The target is the DUF4367 domain-containing protein from Ruminococcus bicirculans.

Target sequence: MREAVCDFFMNIFSDHTEIIADSEIENSYPHSIDEEYHISSLPNGFKQVDYDKMENSIIITYFKDDDYIFFEQYTKDAYLSNYDNEQSTFESYTDENGQEYLVHNTDHDHTFIWDNGKYIFEICSNLNKRSVLELCESTKIK

Starting minibinder: MTKAERIVALMKRFVKKGIIHLPPEIEEAVDNGDAEEAKRLLGKKSWRRFAKMVEYLVKREEQ

Computed backbone of the complex, before any changes:
């Protein structure tokens, strides 16, 4: 577990650090959002209440009563520029399709982070952990 | 009142109502009205999320 979490972050940081040292690899990752992703299977009753698109990030906010879903898409360089050590409490989880996630759970909400090879995604929600995983798995282009 | 102080005041209100939840050390900063400390403890991303949460919640109360 600890090694898998370290490998995920080391892969992100190593690729970003080595990309800075190797411009050919750096050109392999987008520096702006060219393909927008979305949650394709929102639970009934959730409404989009905010949409914040910048060149290198998209943040979409959904609410239903007291329940929330934050969906975030980042270029790798945008994500790494905002990384801090508070995420050191994340656990590794691999779903049935082999997709690896970093997961942070509190008594009240769950945060999943994953990488599709091009962009980094984050979902934070106070829905139960399985429901949040389903939101992650339903994240698709368009 | 600064925008950060307004956000913390709203956070205090909705924590009191049991609608939002904070770790104890951050809840203490919010209870004390110490907006700069609360913002520092939350970090940029969490601060943004809680700000959006409390702004939504106050608009809902006004409905």
């Amino acid at each position: 577990m600890r090694e898998a979490v370290c490998d995920f972050f080391m892969n992100i940081f190593s690729d970003h650090t080595e990309i800075i040292a190797d411009s050919e690899i750096e050109n392999s990752y987008p520096h702006s959002i060219d393909e927008e992703y979305h949650i394709s299977s929102l639970p009934n009753g959730f409404k989009q209440v905010d949409y914040d698109k910048m060149e290198n990030s998209i943040i979409i906010t959904y609410f239903k009563d007291d329940d929330y879903i934050f969906f975030e898409q980042y270029t790798k360089d945008a994500y790494l520029s905002n990384y801090d050590n508070e995420q050191s409490t994340f656990e590794s989880y691999t779903d049935e399709n082999g997709q690896e996630y970093l997961v942070h759970n509190t008594d009240h909400d769950h945060t999943f982070i994953w990488d599709n090879g091009k962009y980094i995604f984050e979902i934070c929600s106070n829905l139960n952990k399985r429901s949040v995983l389903e939101l992650c798995e339903s994240t698709k282009i368009k | 009142m600064t925008k950060a102080e307004r956000i913390v005041a709203l956070m205090k209100r909705f924590v009191k109502k049991g609608i939002i939840h904070l770790p104890p050390e951050i809840e203490e900063a919010v209870d004390n009205g110490d907006a700069e400390e609360a913002k520092r403890l939350l970090g940029k991303k969490s601060w943004r999320r809680f700000a959006k949460m409390v702004e939504y919640l106050v608009k809902r109360e006004e409905q």

All structures and changes in binding described here come from computation, not experiment.

## Candidate 1

I19R/K45N/R49F is predicted to bind far worse than the starting design. In that design, binder K45 and R49 form salt bridges with target E122, and R49 also pairs with E72 and rests against F70 and C124. The candidate cannot be placed reliably on the target. Removing positive charge opposite these glutamates is a plausible cause, although the replacements are not separated.

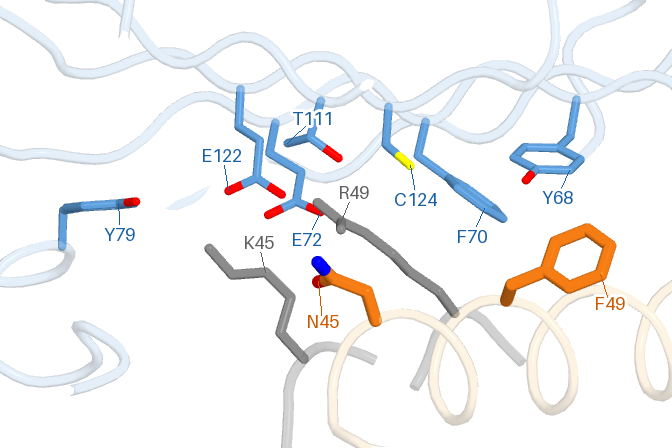
R49F and K45N near target F70, E72, E122 and C124, with old side chains in gray, new ones in orange and target residues in blue. Each close-up shows one of several predicted models, with close polar atoms joined by dashes; the description keeps to bonds found in a majority of the models.

## Candidate 2

K52Y is predicted to bind far worse than the starting design. Binder K52 pairs with target D50 while lying against F70. Tyrosine gives up both interactions for a hydrogen bond to target D52, and contacts made by binder K45 and Y56 also lapse. A rigid, neutral ring seems a poor substitute for a flexible, charged chain here.

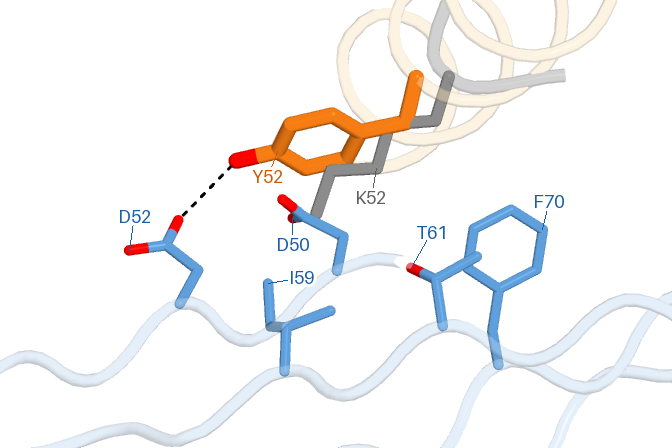
K52Y beside target D50, D52 and F70.

## Candidate 3

With R48K, predicted binding is about the same, and the starting design is kept. Binder R48 lies against target I59 and forms a salt bridge with E72, whereas lysine only grazes I59. Binder Y56 also loses its hydrogen bond to the backbone of target D65. These losses appear to be tolerable.

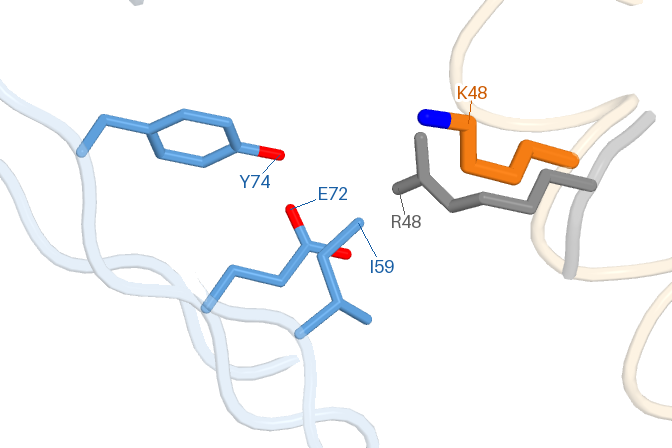
R48K with target I59, E72 and Y74.

## Candidate 4

I19D/K52I/L57A is predicted to bind worse than the starting design. Aspartate at binder position 19 puts a negative charge near target D66. I52 touches target T61 and F70 but cannot pair with D50, and A57 loses the leucine's marginal contact with D66. Repulsion and the missing salt bridge may both contribute.

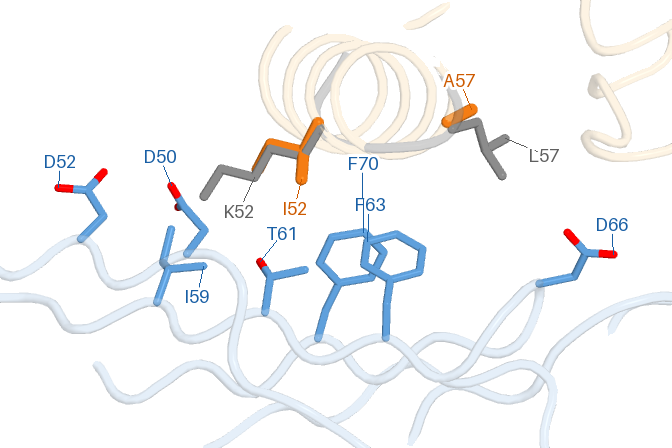
K52I and L57A with target D50, T61, D66 and F70.

## Candidate 5

The Y56F candidate is predicted to bind worse than the starting design. The binder's ring still meets target V49 and F63, but it lacks the hydroxyl that bonds to the D65 backbone. Binder K45 also loses its packing against target E122. The hydroxyl probably helps, though R48K loses the same bond at no evident cost, so this explanation is incomplete.

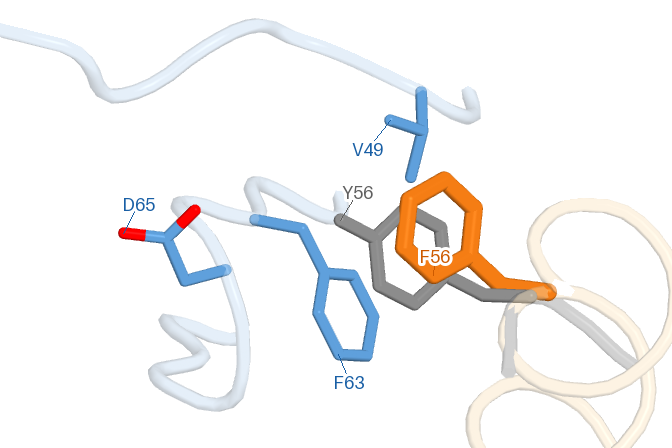
Y56F against target V49, F63 and D65.

## Candidate 6

Although it preserves the charge, R49K is predicted to bind worse than the starting design. Binder K49 keeps target F70 and E122 as partners but loses E72 and C124. Arginine's longer reach and broad guanidinium group probably let it engage this mixed acidic and hydrophobic patch more fully.

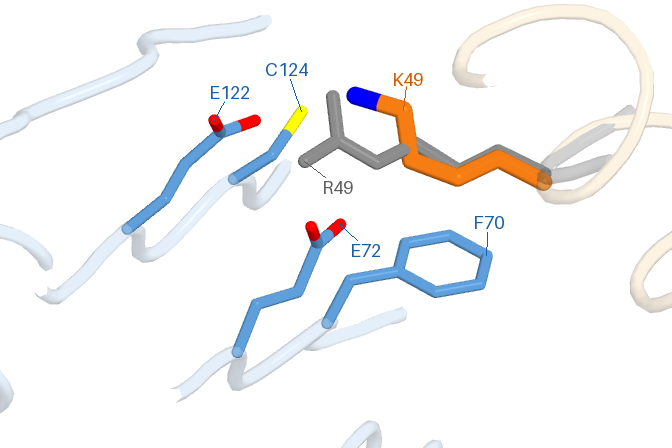
R49K among target F70, E72, E122 and C124.

## Candidate 7

K52D is predicted to bind worse than the starting design. The binder's new aspartate hydrogen-bonds to target T61, but it leaves F70 and sits close to the like-charged D50. Binder R48 switches its salt bridge from target E72 to target D52, and binder R49 loses contact with C124. Turning attraction into repulsion likely outweighs the new bond.

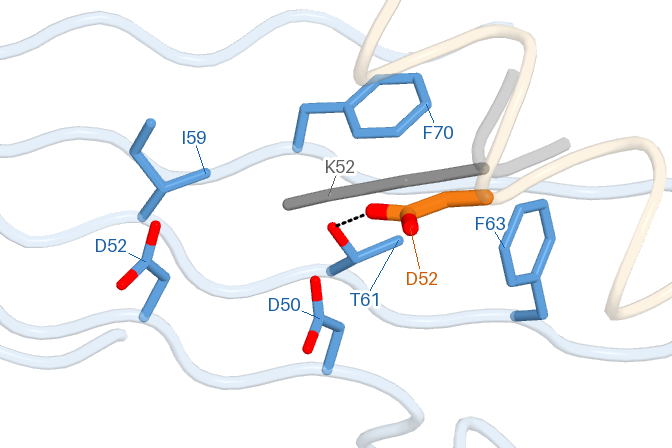
K52D near target D50, T61 and F70.

## Candidate 8

Combining K45H/M53E/Y56L gives a design predicted to bind far worse than the start. Binder M53 normally nestles against target F63, Y68 and F70, an aromatic patch ill suited to a carboxylate. The other replacements remove the lysine that pairs with target E122 and the tyrosine that bonds to D65. No dependable binding mode emerges, so their individual effects are unknown.

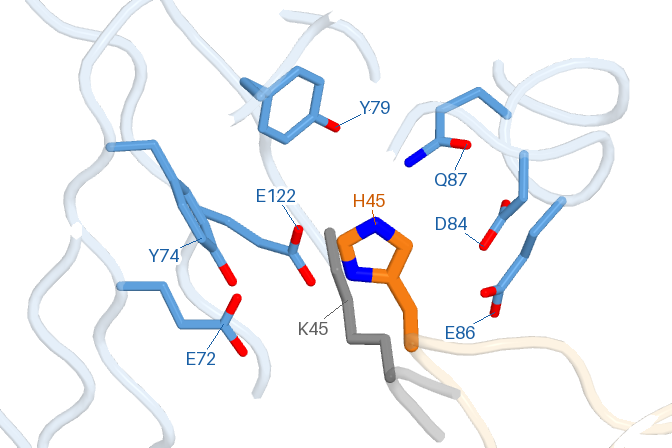
K45H near target E72, Y74 and E122.

## Candidate 9

I19H/K45E/R60K is predicted to bind far worse than the starting design. Binder H19 gains a hydrogen bond to target D66, but E45 brings negative charge close to target E72 and E122. Binder K60 forms a salt bridge with target D65, where arginine bonded to that residue's backbone and paired with D66. Repulsion at position 45 is a likely contributor, though it is not tested alone.

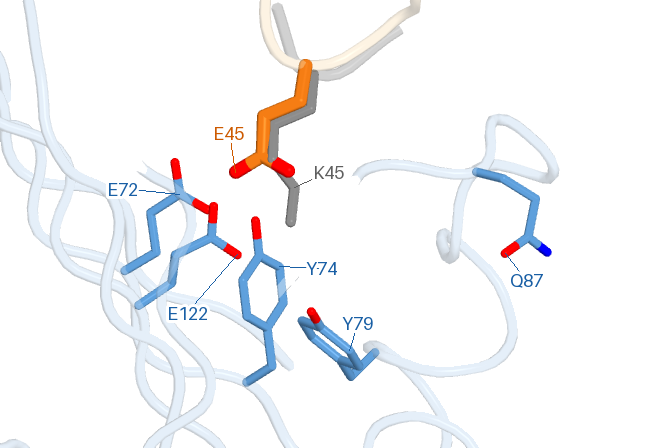
K45E facing target E72 and E122.

## Candidate 10

I19W is predicted to bind worse than the starting design. Like the isoleucine it replaces in this binder loop, tryptophan only brushes target D66. The extra bulk adds no interaction, and the contacts do not explain the decline.

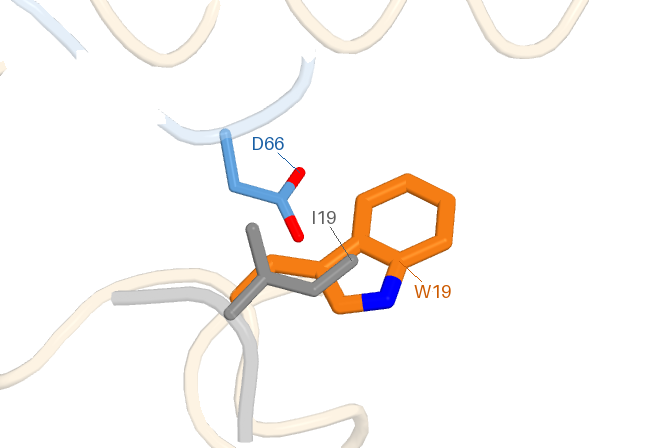
I19W beside target D66.

## Candidate 11

The R49K/K52E/L57M candidate is predicted to bind far worse than the starting design. Binder K49 pairs with target E72 and E122 here but misses C124, and M57 has no lasting target contact. Binder E52 bonds to target T61 while crowding the like-charged D50. The result is consistent with the separate penalties for R49K and for an acid at position 52.

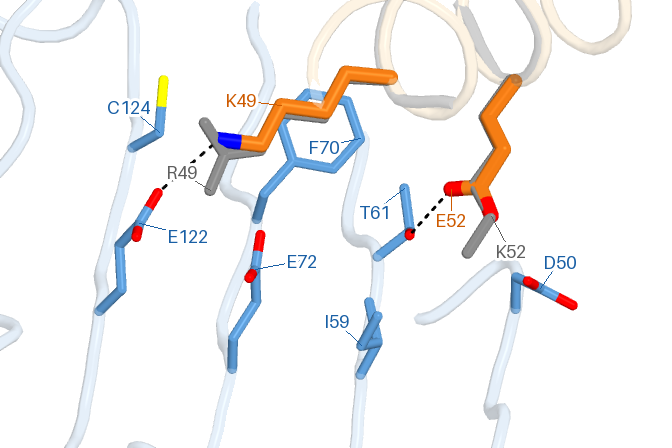
R49K and K52E with target D50, T61, F70, E72 and E122.

## Candidate 12

K45E/K52R/L57I is predicted to bind far worse than the starting design. The modelled complex is too uncertain for contacts to be assigned. Binder position 45 again carries an acid where lysine paired with target E122, which could suffice as an explanation. Whether arginine suits position 52 remains open.

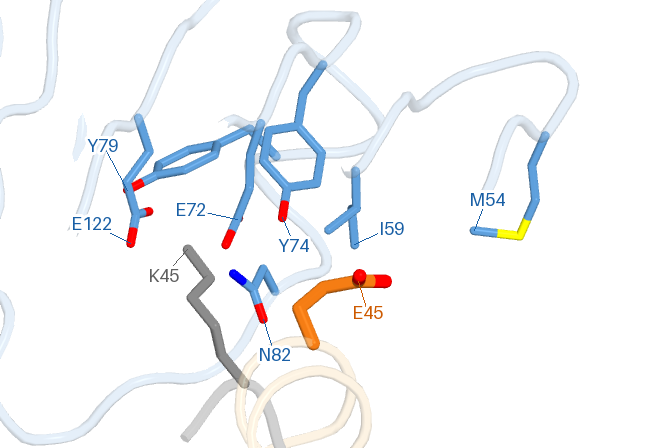
K45E near target E72, Y74 and E122.

## Candidate 13

R48F leaves predicted binding essentially unchanged, so the starting design remains the best design so far. Binder F48 cannot form the salt bridge to target E72, but it lies against target D52 and I59, while binder K52 gains packing against D50. Together with R48K, this suggests that position 48 accepts quite different side chains.

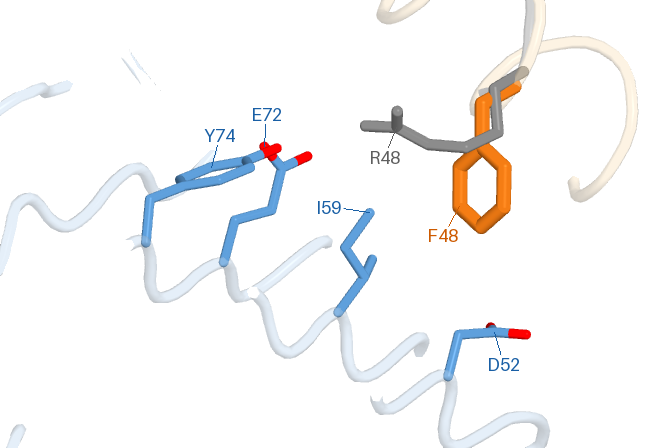
R48F with target D52, I59 and E72.

## Candidate 14

K52E/Y56F/R60L is predicted to bind far worse than the starting design. It reverses the charge facing target D50 and removes the binder groups that engage target D65 and D66. The candidate has no well-defined placement, so the combined loss of these polar interactions is only an inferred cause.

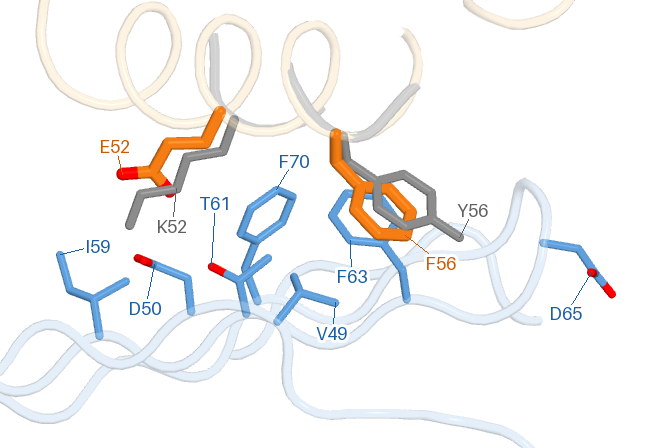
K52E and Y56F, overlaid on the earlier design's pose, near target D50, F63, D65 and F70.

## Candidate 15

With H21Q/K45E/R49K, the design is predicted to bind far worse than the start. Binder H21 ordinarily touches target H108, but the new arrangement is too uncertain to show what glutamine does. R49K is unfavorable alone, and K45E probably adds repulsion from target E122, so little can be concluded about position 21.

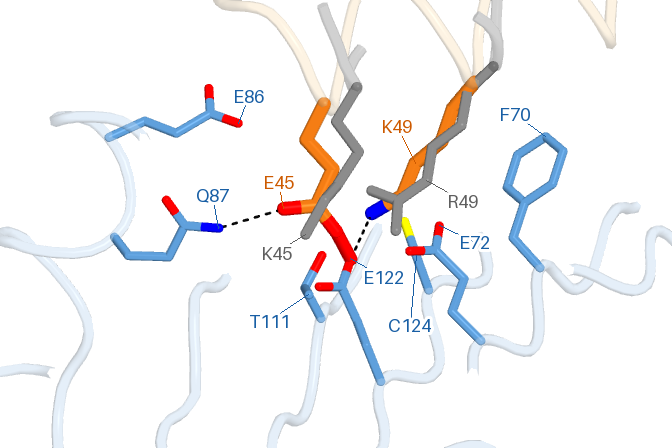
R49K and K45E near target F70, E72, E122 and C124.

## Candidate 16

I19K is predicted to bind better than the starting design. Where isoleucine only skimmed target D66, the binder's lysine lies against it and forms a salt bridge. A flexible, positive side chain appears to put this nearby acid to use. I19K is carried forward as the best design so far.

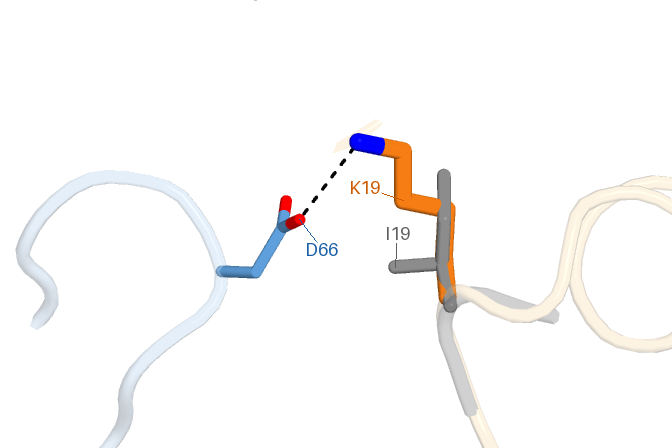
I19K beside target D66.

## Candidate 17

K19E/R48K/R49E is predicted to bind far worse than the I19K design, which is retained. Glutamates replace the binder residues that paired with target D66 and with E72 and E122. No trustworthy complex is obtained. Because R48K is neutral in effect on the starting design, the charge reversals are the likelier causes.

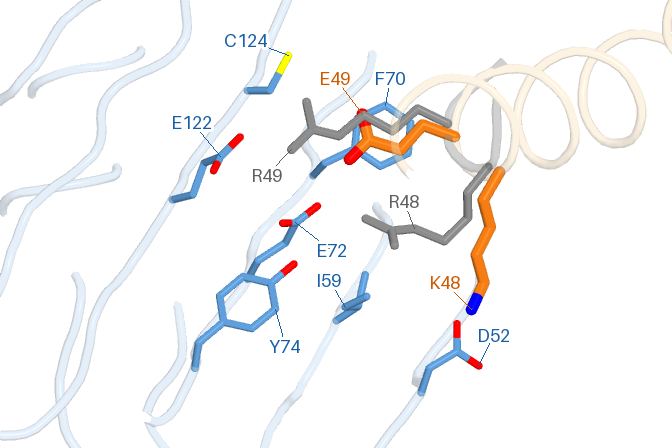
R49E and R48K, overlaid on the earlier design's pose, near target I59, F70, E72 and E122.

## Candidate 18

K19N/E27Q/M53I is predicted to bind better than the I19K design and is carried forward. Binder N19 stays against target D66, with a hydrogen bond in place of the salt bridge. I53 meets target F63, Y68 and F70, as methionine did, and binder position 27 makes no persistent target contact before or after. Binder K52 loses a salt bridge to target D52 but keeps its pairing with D50. The less flexible isoleucine may suit the aromatic patch, but the contacts do not explain the gain, and no single replacement can be credited.

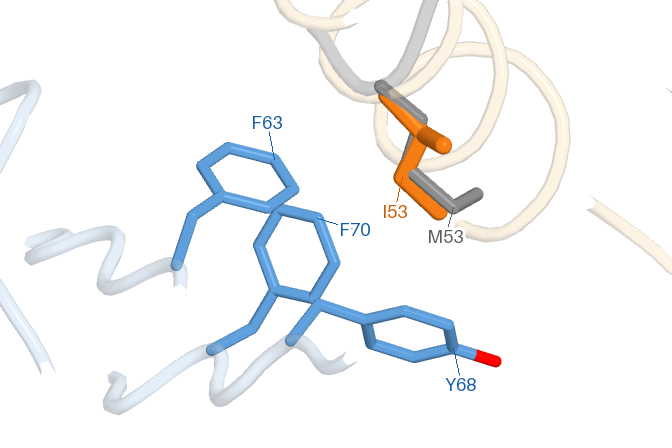
M53I against target F63, Y68 and F70.

## What the predictions favor

The best design overall carries I19N/E27Q/M53I relative to the start. It is predicted to bind far better than the starting design, and its interface is modelled with confidence.

Final sequence: MTKAERIVALMKRFVKKGNIHLPPEIQEAVDNGDAEEAKRLLGKKSWRRFAKIVEYLVKREEQ

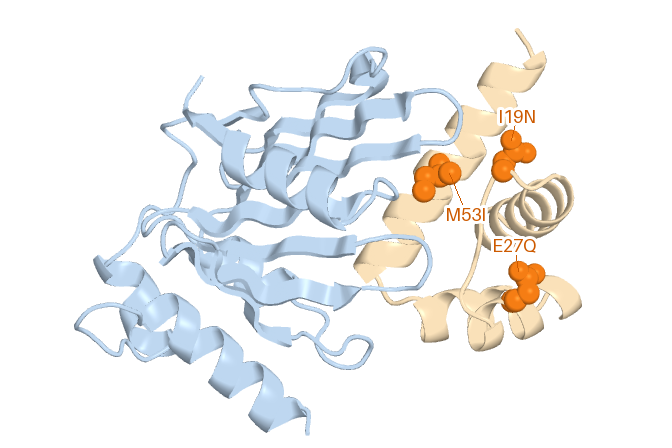
The whole final complex, with the target in pale blue, the binder in pale orange and side chains that differ from the start as orange spheres.

The predictions favor a binder whose fourth helix covers the target's aromatic strand residues and meets the surrounding acids with positive charge. The clearest preferences are arginine at binder position 49, spanning target E72 and E122 while touching F70 and C124, and lysine at 52, opposite D50. Position 53 suits a hydrophobic side chain, isoleucine or methionine, against target F63, Y68 and F70. Tyrosine is preferred to phenylalanine at 56, where it meets target F63 and the D65 backbone.

Binder K45, R60 and H21 are worth keeping for their contacts with target E122, D65 and D66, and H108, respectively, although none is replaced on its own. Position 48 tolerates arginine, lysine or phenylalanine. At loop position 19, the favored designs engage target D66 through lysine or asparagine, though the same gain is not assured when other positions change too.

The predictions argue against tryptophan at binder position 19, lysine at 49 and tyrosine at 52. They also disfavor acids facing this already acidic surface, a penalty shown directly at 52 and suggested by combined replacements at 19, 45, 49 and 53.